User: What surface does this minibinder cover on its target, the endoribonuclease YoeB from Oribacterium sinus?

Target: MYELKFTKQASKDYKKALQSNLKDIFEKILDELEQNPYQPPTEKLLGYPIPTFSKRVNIKHRIVYNVDNENNVVKILSMWSHYETI

Starting binder: HNKNEENEDGEEPSPEQKREAVRDALRMLLRKARRNGLSEDWIRRIQAMMRSDASYEDVMRFLEEIGAAGVSKAMNNSLGLLKFLLFLMFEDQ

Structure prediction before any mutation:
């Protein structure tokens, strides 16, 4: 069981997500992160000093978070950003 | 035009969005309460609050009351998250 914490950017993103038709899927993913931040599907992002992952919300949006297993904390870094290019 | 309802310009939630956030928090609370095996008395009280026009203060007080009952660490972590998410929508700074 993990405690969720939000960065300033993630807090701004959450307010935007609540105003969208995606709030139910965001709520589901946050609930999954509370229980197990390693549960597939999730993508490990390389180049970060601590374990950092991305969970896809839909084709446009993803949630980026890191995991502190020493304190059982998941820090949500962003919730609205996307980088889909093609 | 007809897309004035996009909130990218306005970062502050409207009064209606704040009321919806209260309803969303109570819905999330009910789901977490059932998952964590809270008693039927707690479930009925949550559902009664969902039917009322509960205020932010009412819900925050209710979340604290549930936490004081000490059901489990998992439930208390979830209550902390719900309090934080509601605070985000109601902070005035």
């Amino acid at each position: 069981m993990y405690e969720l914490k939000f960065t300033k950017q993630a807090s701004k993103d959450y307010k935007k997500a609540l105003q969208s038709n995606l709030k139910d899927i965001f709520e589901k993913i946050l609930d999954e992160l509370e229980q197990n931040p390693y549960q597939p599907p999730t993508e490990k992002l390389l180049g970060y000093p601590i374990p950092t992952f991305s969970k896809r919300v839909n084709i446009k949006h993803r949630i980026v978070y890191n995991v502190d297993n020493e304190n059982n904390v998941v820090k949500i870094l962003s919730m609205w950003s996307h980088y889909e290019t093609i | 035009h007809n897309k004035n309802e996009e909130n990218e310009d306005g970062e502050e939630p409207s009064p209606e969005q704040k009321r919806e956030a209260v309803r969303d928090a109570l819905r999330m609370l009910l789901r977490k309460a059932r998952r964590n095996g809270l008693s039927e008395d707690w479930i009925r009280r949550i559902q009664a609050m969902m039917r009322s026009d509960a205020s932010y203060e009412d819900v925050m007080r209710f979340l604290e009351e549930i936490g004081a009952a000490g059901v489990s660490k998992a439930m208390n972590n979830s209550l902390g998250l719900l309090k934080f998410l509601l605070f985000l929508m109601f902070e005035d700074q």

Model: Binder helix 2 faces a charged helical stretch of the target, including K23, E27, D31 and E34. Binder helix 5 covers a more hydrophobic patch around target F6, Y14 and L18. All structures and binding outcomes here are computed, not measured.

User: Does E to M at position 11 make the binder bind better?

Model: No, predicted binding stays about the same. This loop glutamate has no steady partner, and methionine rests against target K12 without evident benefit. The starting design remains the template.

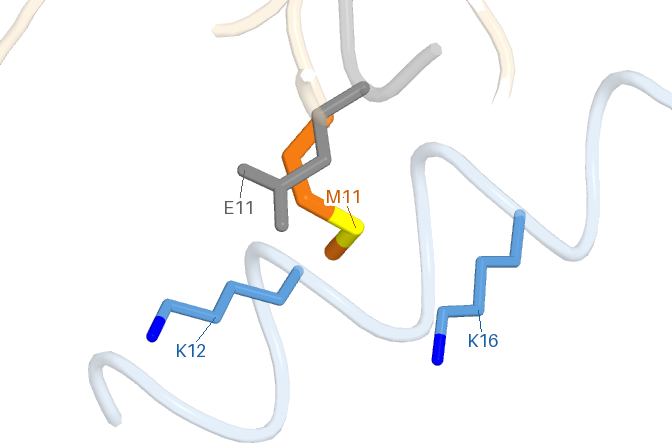
E to M at position 11 near target K12 and K16, with the old side chain gray, the new orange and target residues blue. Dashes in these pictures mark polar contacts in a single prediction; a bond that most other predictions lack is treated as absent in the text.

User: Any binding penalty from S to N at position 78?

Model: None; it's a large predicted bonus, and this variant becomes the template. In helix 5, serine grazes target M1 and E34, while asparagine grazes Y2 and E34. Binder P13 gains packing on target K15 and Q19, but binder L85 leaves target F6 and Y14. These contacts don't explain so large a gain.

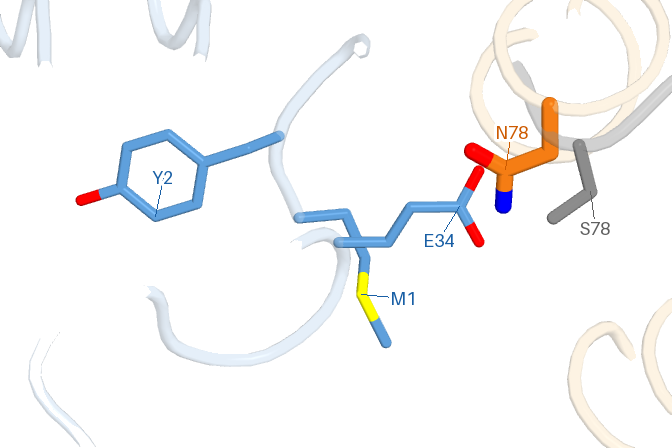
S to N at position 78, with target M1, Y2 and E34.

User: Would you expect K to H at position 32 to loosen the binder's hold?

Model: Yes, the predicted hold loosens sharply, with no reliable placement on the target. The helix 2 lysine forms a salt bridge with target E34, which a shorter, mostly uncharged histidine probably cannot replace.

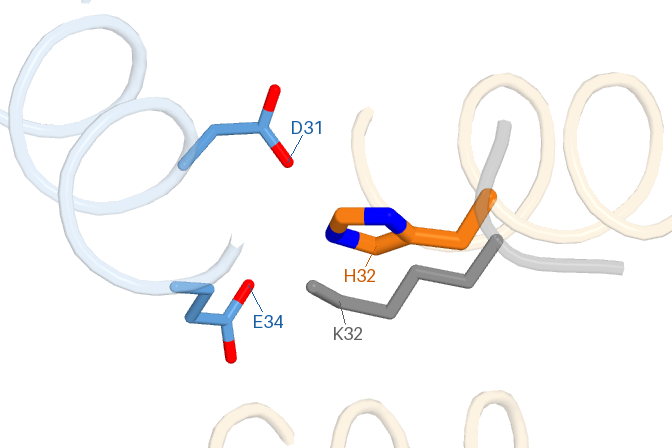
K to H at position 32, with target D31 and E34.

User: How would you rate F to R at position 87 with D to N at position 92?

Model: Harmful to predicted binding, most likely. Neither side chain at 87 has a steady target contact. Near the binder's end, asparagine 92 hydrogen-bonds to target K15 but loses aspartate's salt bridge. That may matter, though neither mutation is tried alone.

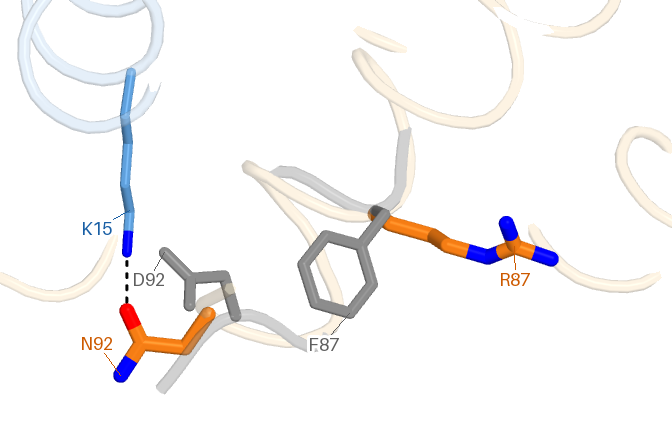
F to R at position 87 and D to N at position 92, with target K15.

User: Is the interaction likely to be reinforced by E to Q at position 20?

Model: No, it is likely left as is in the prediction. The helix 2 glutamate packs and pairs charges with target K23, whereas neutral glutamine only brushes it. That salt bridge seems dispensable.

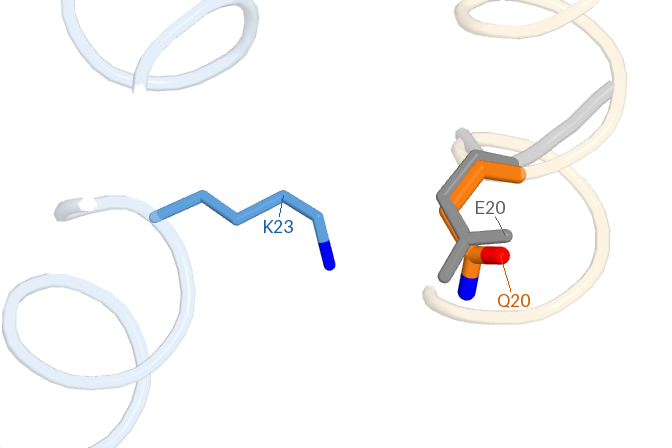
E to Q at position 20, with target K23.

User: Does M to Q at position 89 raise, lower or preserve binding?

Model: It lowers predicted binding greatly. Methionine in helix 5 lies against target L18 and Q19; with glutamine, the binder's position becomes uncertain. A polar amide is presumably a poor partner for that leucine.

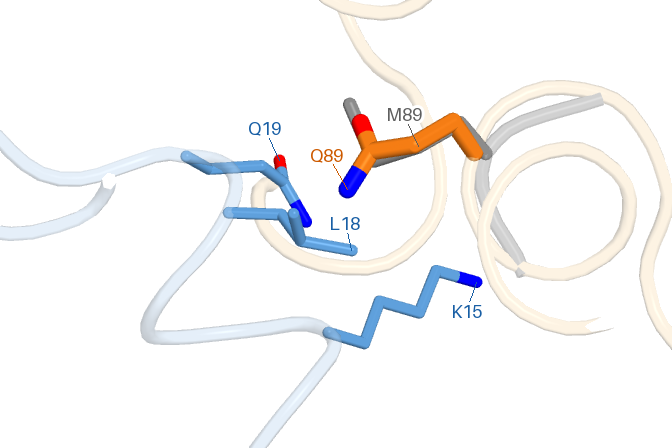
M to Q at position 89, overlaid on the template's pose, with target K15, L18 and Q19.

User: Does E to A at position 12 improve binding?

Model: No, computed binding barely moves. Both residues only skim target Q19 from the loop. Target K15 exchanges binder D92 for E91 as a salt-bridge partner, which may be an even trade.

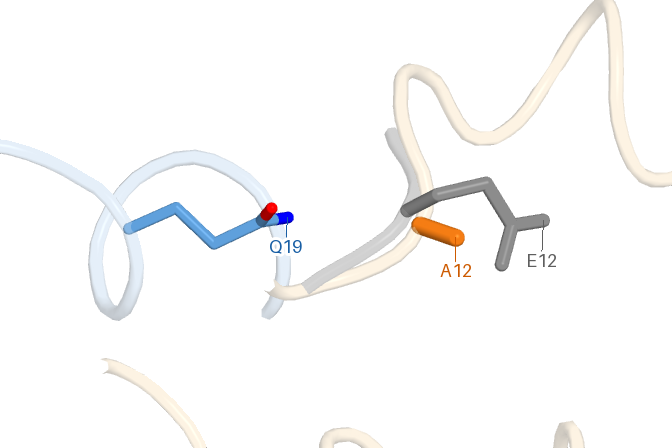
E to A at position 12, with target Q19.

User: Any penalty from N to H at position 77 with N to Y at position 78?

Model: Yes, a heavy predicted penalty, and no dependable bound arrangement. These helix 5 asparagines lightly touch the target, 77 at E3 and 78 at Y2 and E34. Rings may crowd this spot, but either mutation could be responsible.

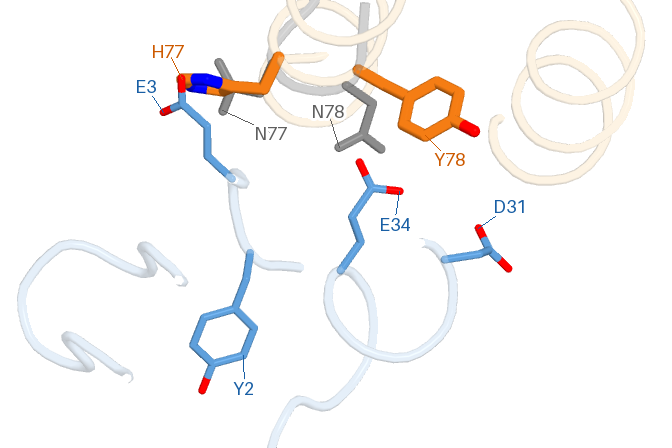
N to H at position 77 and N to Y at position 78, overlaid on the template's pose, with target Y2, E3 and E34.

User: Would you expect L to M at position 85 to loosen the hold?

Model: No, it tightens the modelled hold, and this variant becomes the template. Leucine in helix 5 meets target L18, while methionine reaches both Y14 and L18. Its longer, flexible chain probably fits this hydrophobic patch better, even though binder L81 and L88 give up some packing.

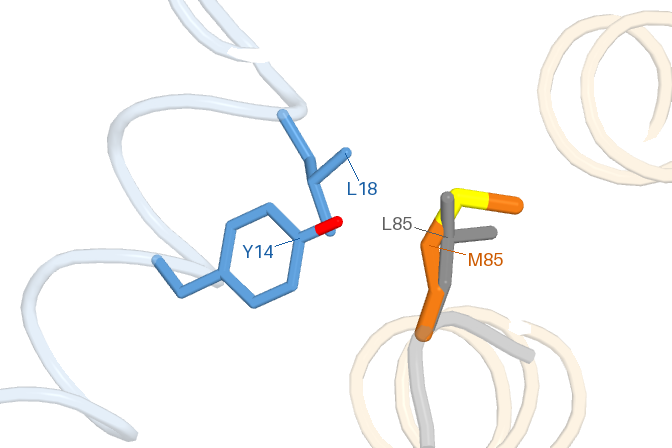
L to M at position 85, with target Y14 and L18.

User: How do you rate R to P at position 27 with E to D at position 91?

Model: Very harmful, most likely: the prediction finds no convincing complex. In the template, binder R27 pairs with target E27, and binder E91 with target K15. Proline removes a charge and may disrupt helix 2, while aspartate shortens the loop residue's reach. Their effects cannot be separated here.

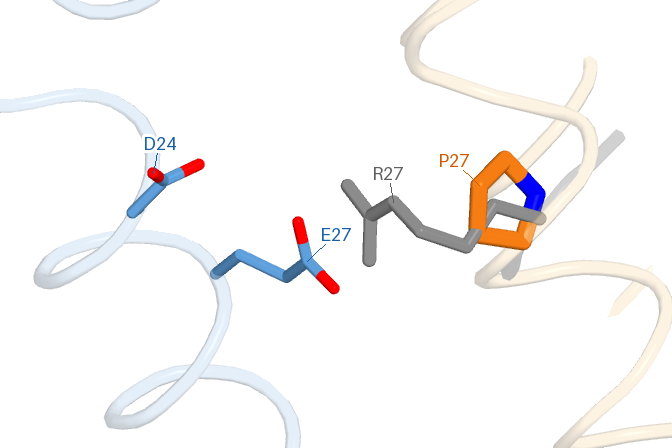
R to P at position 27, overlaid on the template's pose, with target D24 and E27.

User: Is the interaction likely to be reinforced by F to L at position 84?

Model: No, it is predicted to stay much as is, so the template stands. Phenylalanine in helix 5 covers target F6, S11 and Y14; leucine keeps only F6. Binder L81 picks up target Y14 and L30, and binder L88 picks up S11, perhaps compensating.

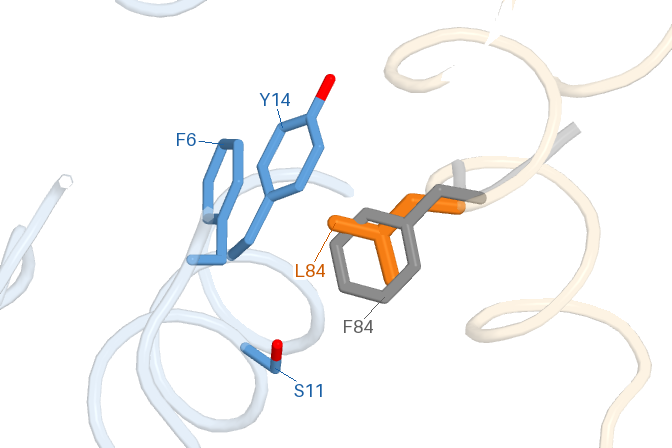
F to L at position 84, with target F6, S11 and Y14.

User: Does P to D at position 13 with L to Y at position 88 raise, lower or preserve binding?

Model: It lowers expected binding steeply, leaving the docking unresolved. The loop proline sits against target K15 and Q19, and the helix 5 leucine against target Y14. Aspartate may lose that packing, or tyrosine may be too bulky; the pair cannot tell us which.

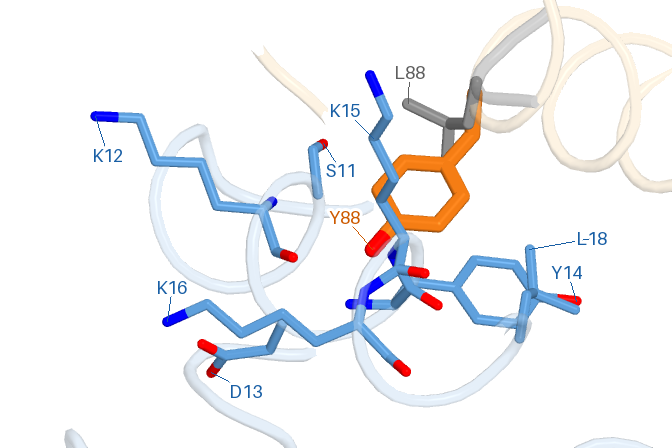
L to Y at position 88, overlaid on the template's pose, with target S11, Y14, K15 and L18.

User: Does E to H at position 11 with M to Y at position 28 improve binding?

Model: No, predicted binding stays about level. Position 11 keeps its hydrogen bond to target Q19, made through the backbone. In helix 2, tyrosine retains methionine's packing on target E27 and adds a hydrogen bond to target D24. Nearby salt bridges change partners, with no net benefit.

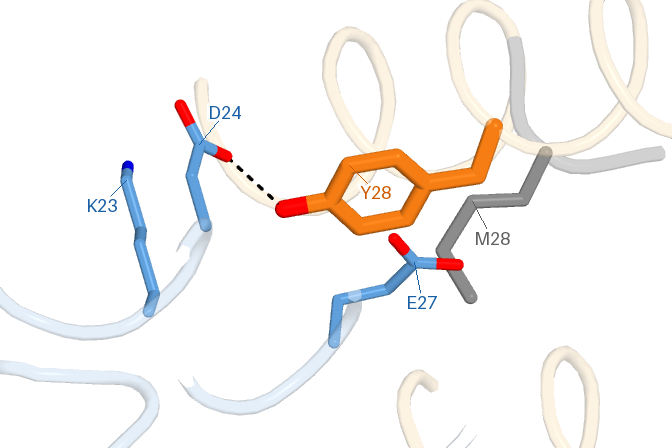
M to Y at position 28, with target K23, D24 and E27.

User: Any penalty from M to Q at position 28 with L to R at position 81?

Model: None predicted, and no bonus either. Glutamine packs against target E27 as methionine does. In helix 5, arginine trades leucine's contact with target F6 for salt bridges to target E27, D31 and E34, plus packing and a hydrogen bond at L30. But the binder shifts, and its R27 and R31 lose target E27, possibly cancelling the gain.

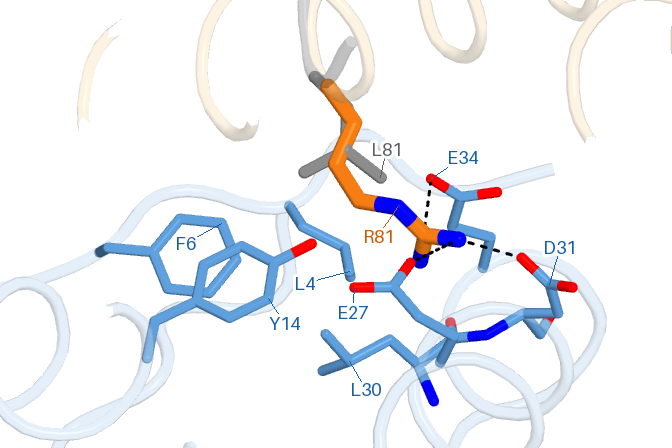
M to Q at position 28 and L to R at position 81, with target F6, E27, L30, D31 and E34.

User: Would you expect N to S at position 78 with F to L at position 84 to loosen the hold?

Model: No, the computed hold tightens, and this variant becomes the template. Serine, like asparagine, only grazes target E34, and leucine again keeps just target F6. Binder R31 gains a salt bridge to target D31, and binder L88 packs against target S11. Leucine alone is neutral, so serine or the combination seems to matter. Since serine loses to asparagine earlier, the preference at 78 apparently depends on context.

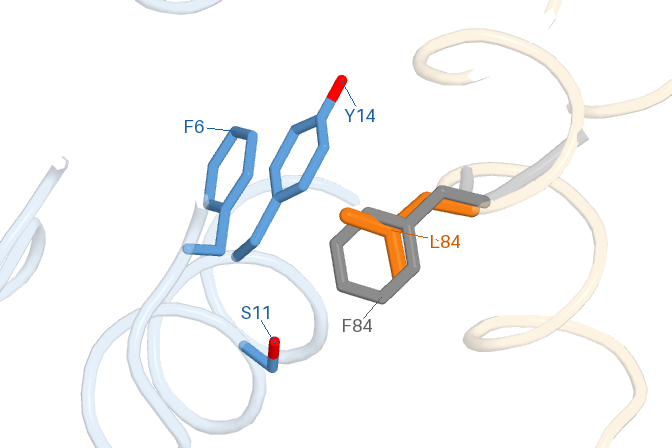
F to L at position 84, with target F6, S11 and Y14.

User: How would you rate N to R at position 77?

Model: Harmful, most likely, by the prediction. Arginine keeps asparagine's packing against target E3 and adds a hydrogen bond to the backbone of target M1. Distant losses may outweigh that: binder E11 lets go of target Q19, and binder E91 of target K15.

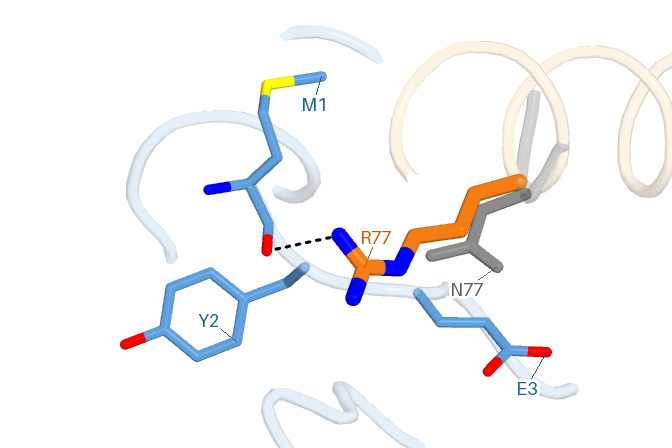
N to R at position 77, with target M1, Y2 and E3.

User: Is the interaction likely to be reinforced by R to Y at position 35?

Model: No, likely left as is in the model. Tyrosine gives up arginine's salt bridge from helix 2 to target D31 and merely brushes target M1 and Q35. Binder R31 and K32 also pair with D31 in the template, perhaps making R35 redundant.

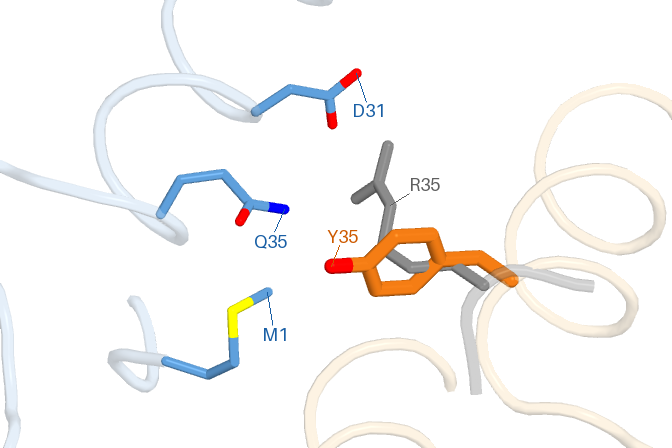
R to Y at position 35, with target M1, D31 and Q35.

User: Does E to Q at position 12 with P to F at position 13 raise, lower or preserve binding?

Model: It lowers predicted binding. Glutamine loses the salt bridge that this loop glutamate now makes with target K15. Phenylalanine keeps proline's contacts with target K15 and Q19 and adds L18, but binder Q17 pulls away from target Q19. Either lost charge or a reshaped loop could contribute.

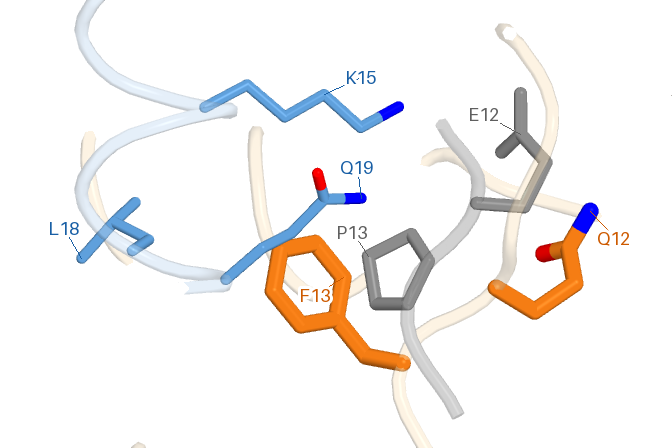
E to Q at position 12 and P to F at position 13, with target K15, L18 and Q19.

User: Which design comes out best overall?

Model: The template carrying F to L at position 84 and L to M at position 85, with serine restored at 78. It is predicted to bind far better than the starting design, with a confidently modelled interface.

Final binder: HNKNEENEDGEEPSPEQKREAVRDALRMLLRKARRNGLSEDWIRRIQAMMRSDASYEDVMRFLEEIGAAGVSKAMNNSLGLLKLMLFLMFEDQ

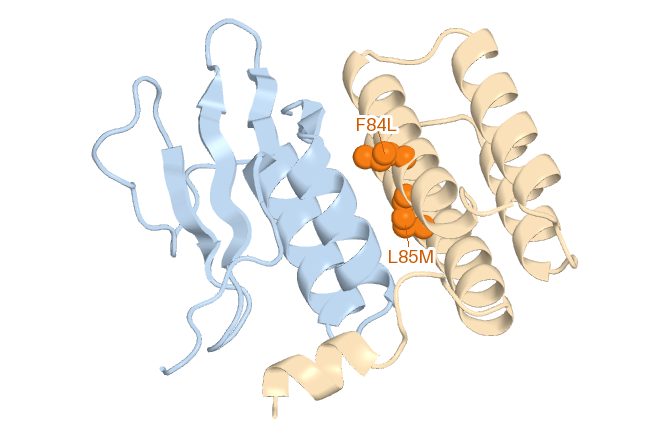
The final complex, with the target pale blue, the binder pale orange and side chains that differ from the start as orange spheres.

User: What does this target want from a binder?

Model: The predictions favor nonpolar side chains along binder helix 5: L81 and L84 against target F6, M85 against Y14 and L18, L88 against S11 and Y14, and M89 against L18 and Q19. Single mutations support methionine at 85 and 89 most directly.

On helix 2, they favor positive charges facing target E27, D31 and E34, especially binder K32, with R27 and R31 alongside. The best design also keeps binder P13 and acidic loop residues beside target K15, and small polar residues at 77 and 78. Binder positions 11, 20, 28 and 35 appear more forgiving.

They argue against histidine at 32, glutamine at 89 and arginine at 77. Proline at 27, rings at 77, 78 or 88, and replacing P13 are suspect, though tried only in pairs. Extra contacts alone do not ensure better predicted binding.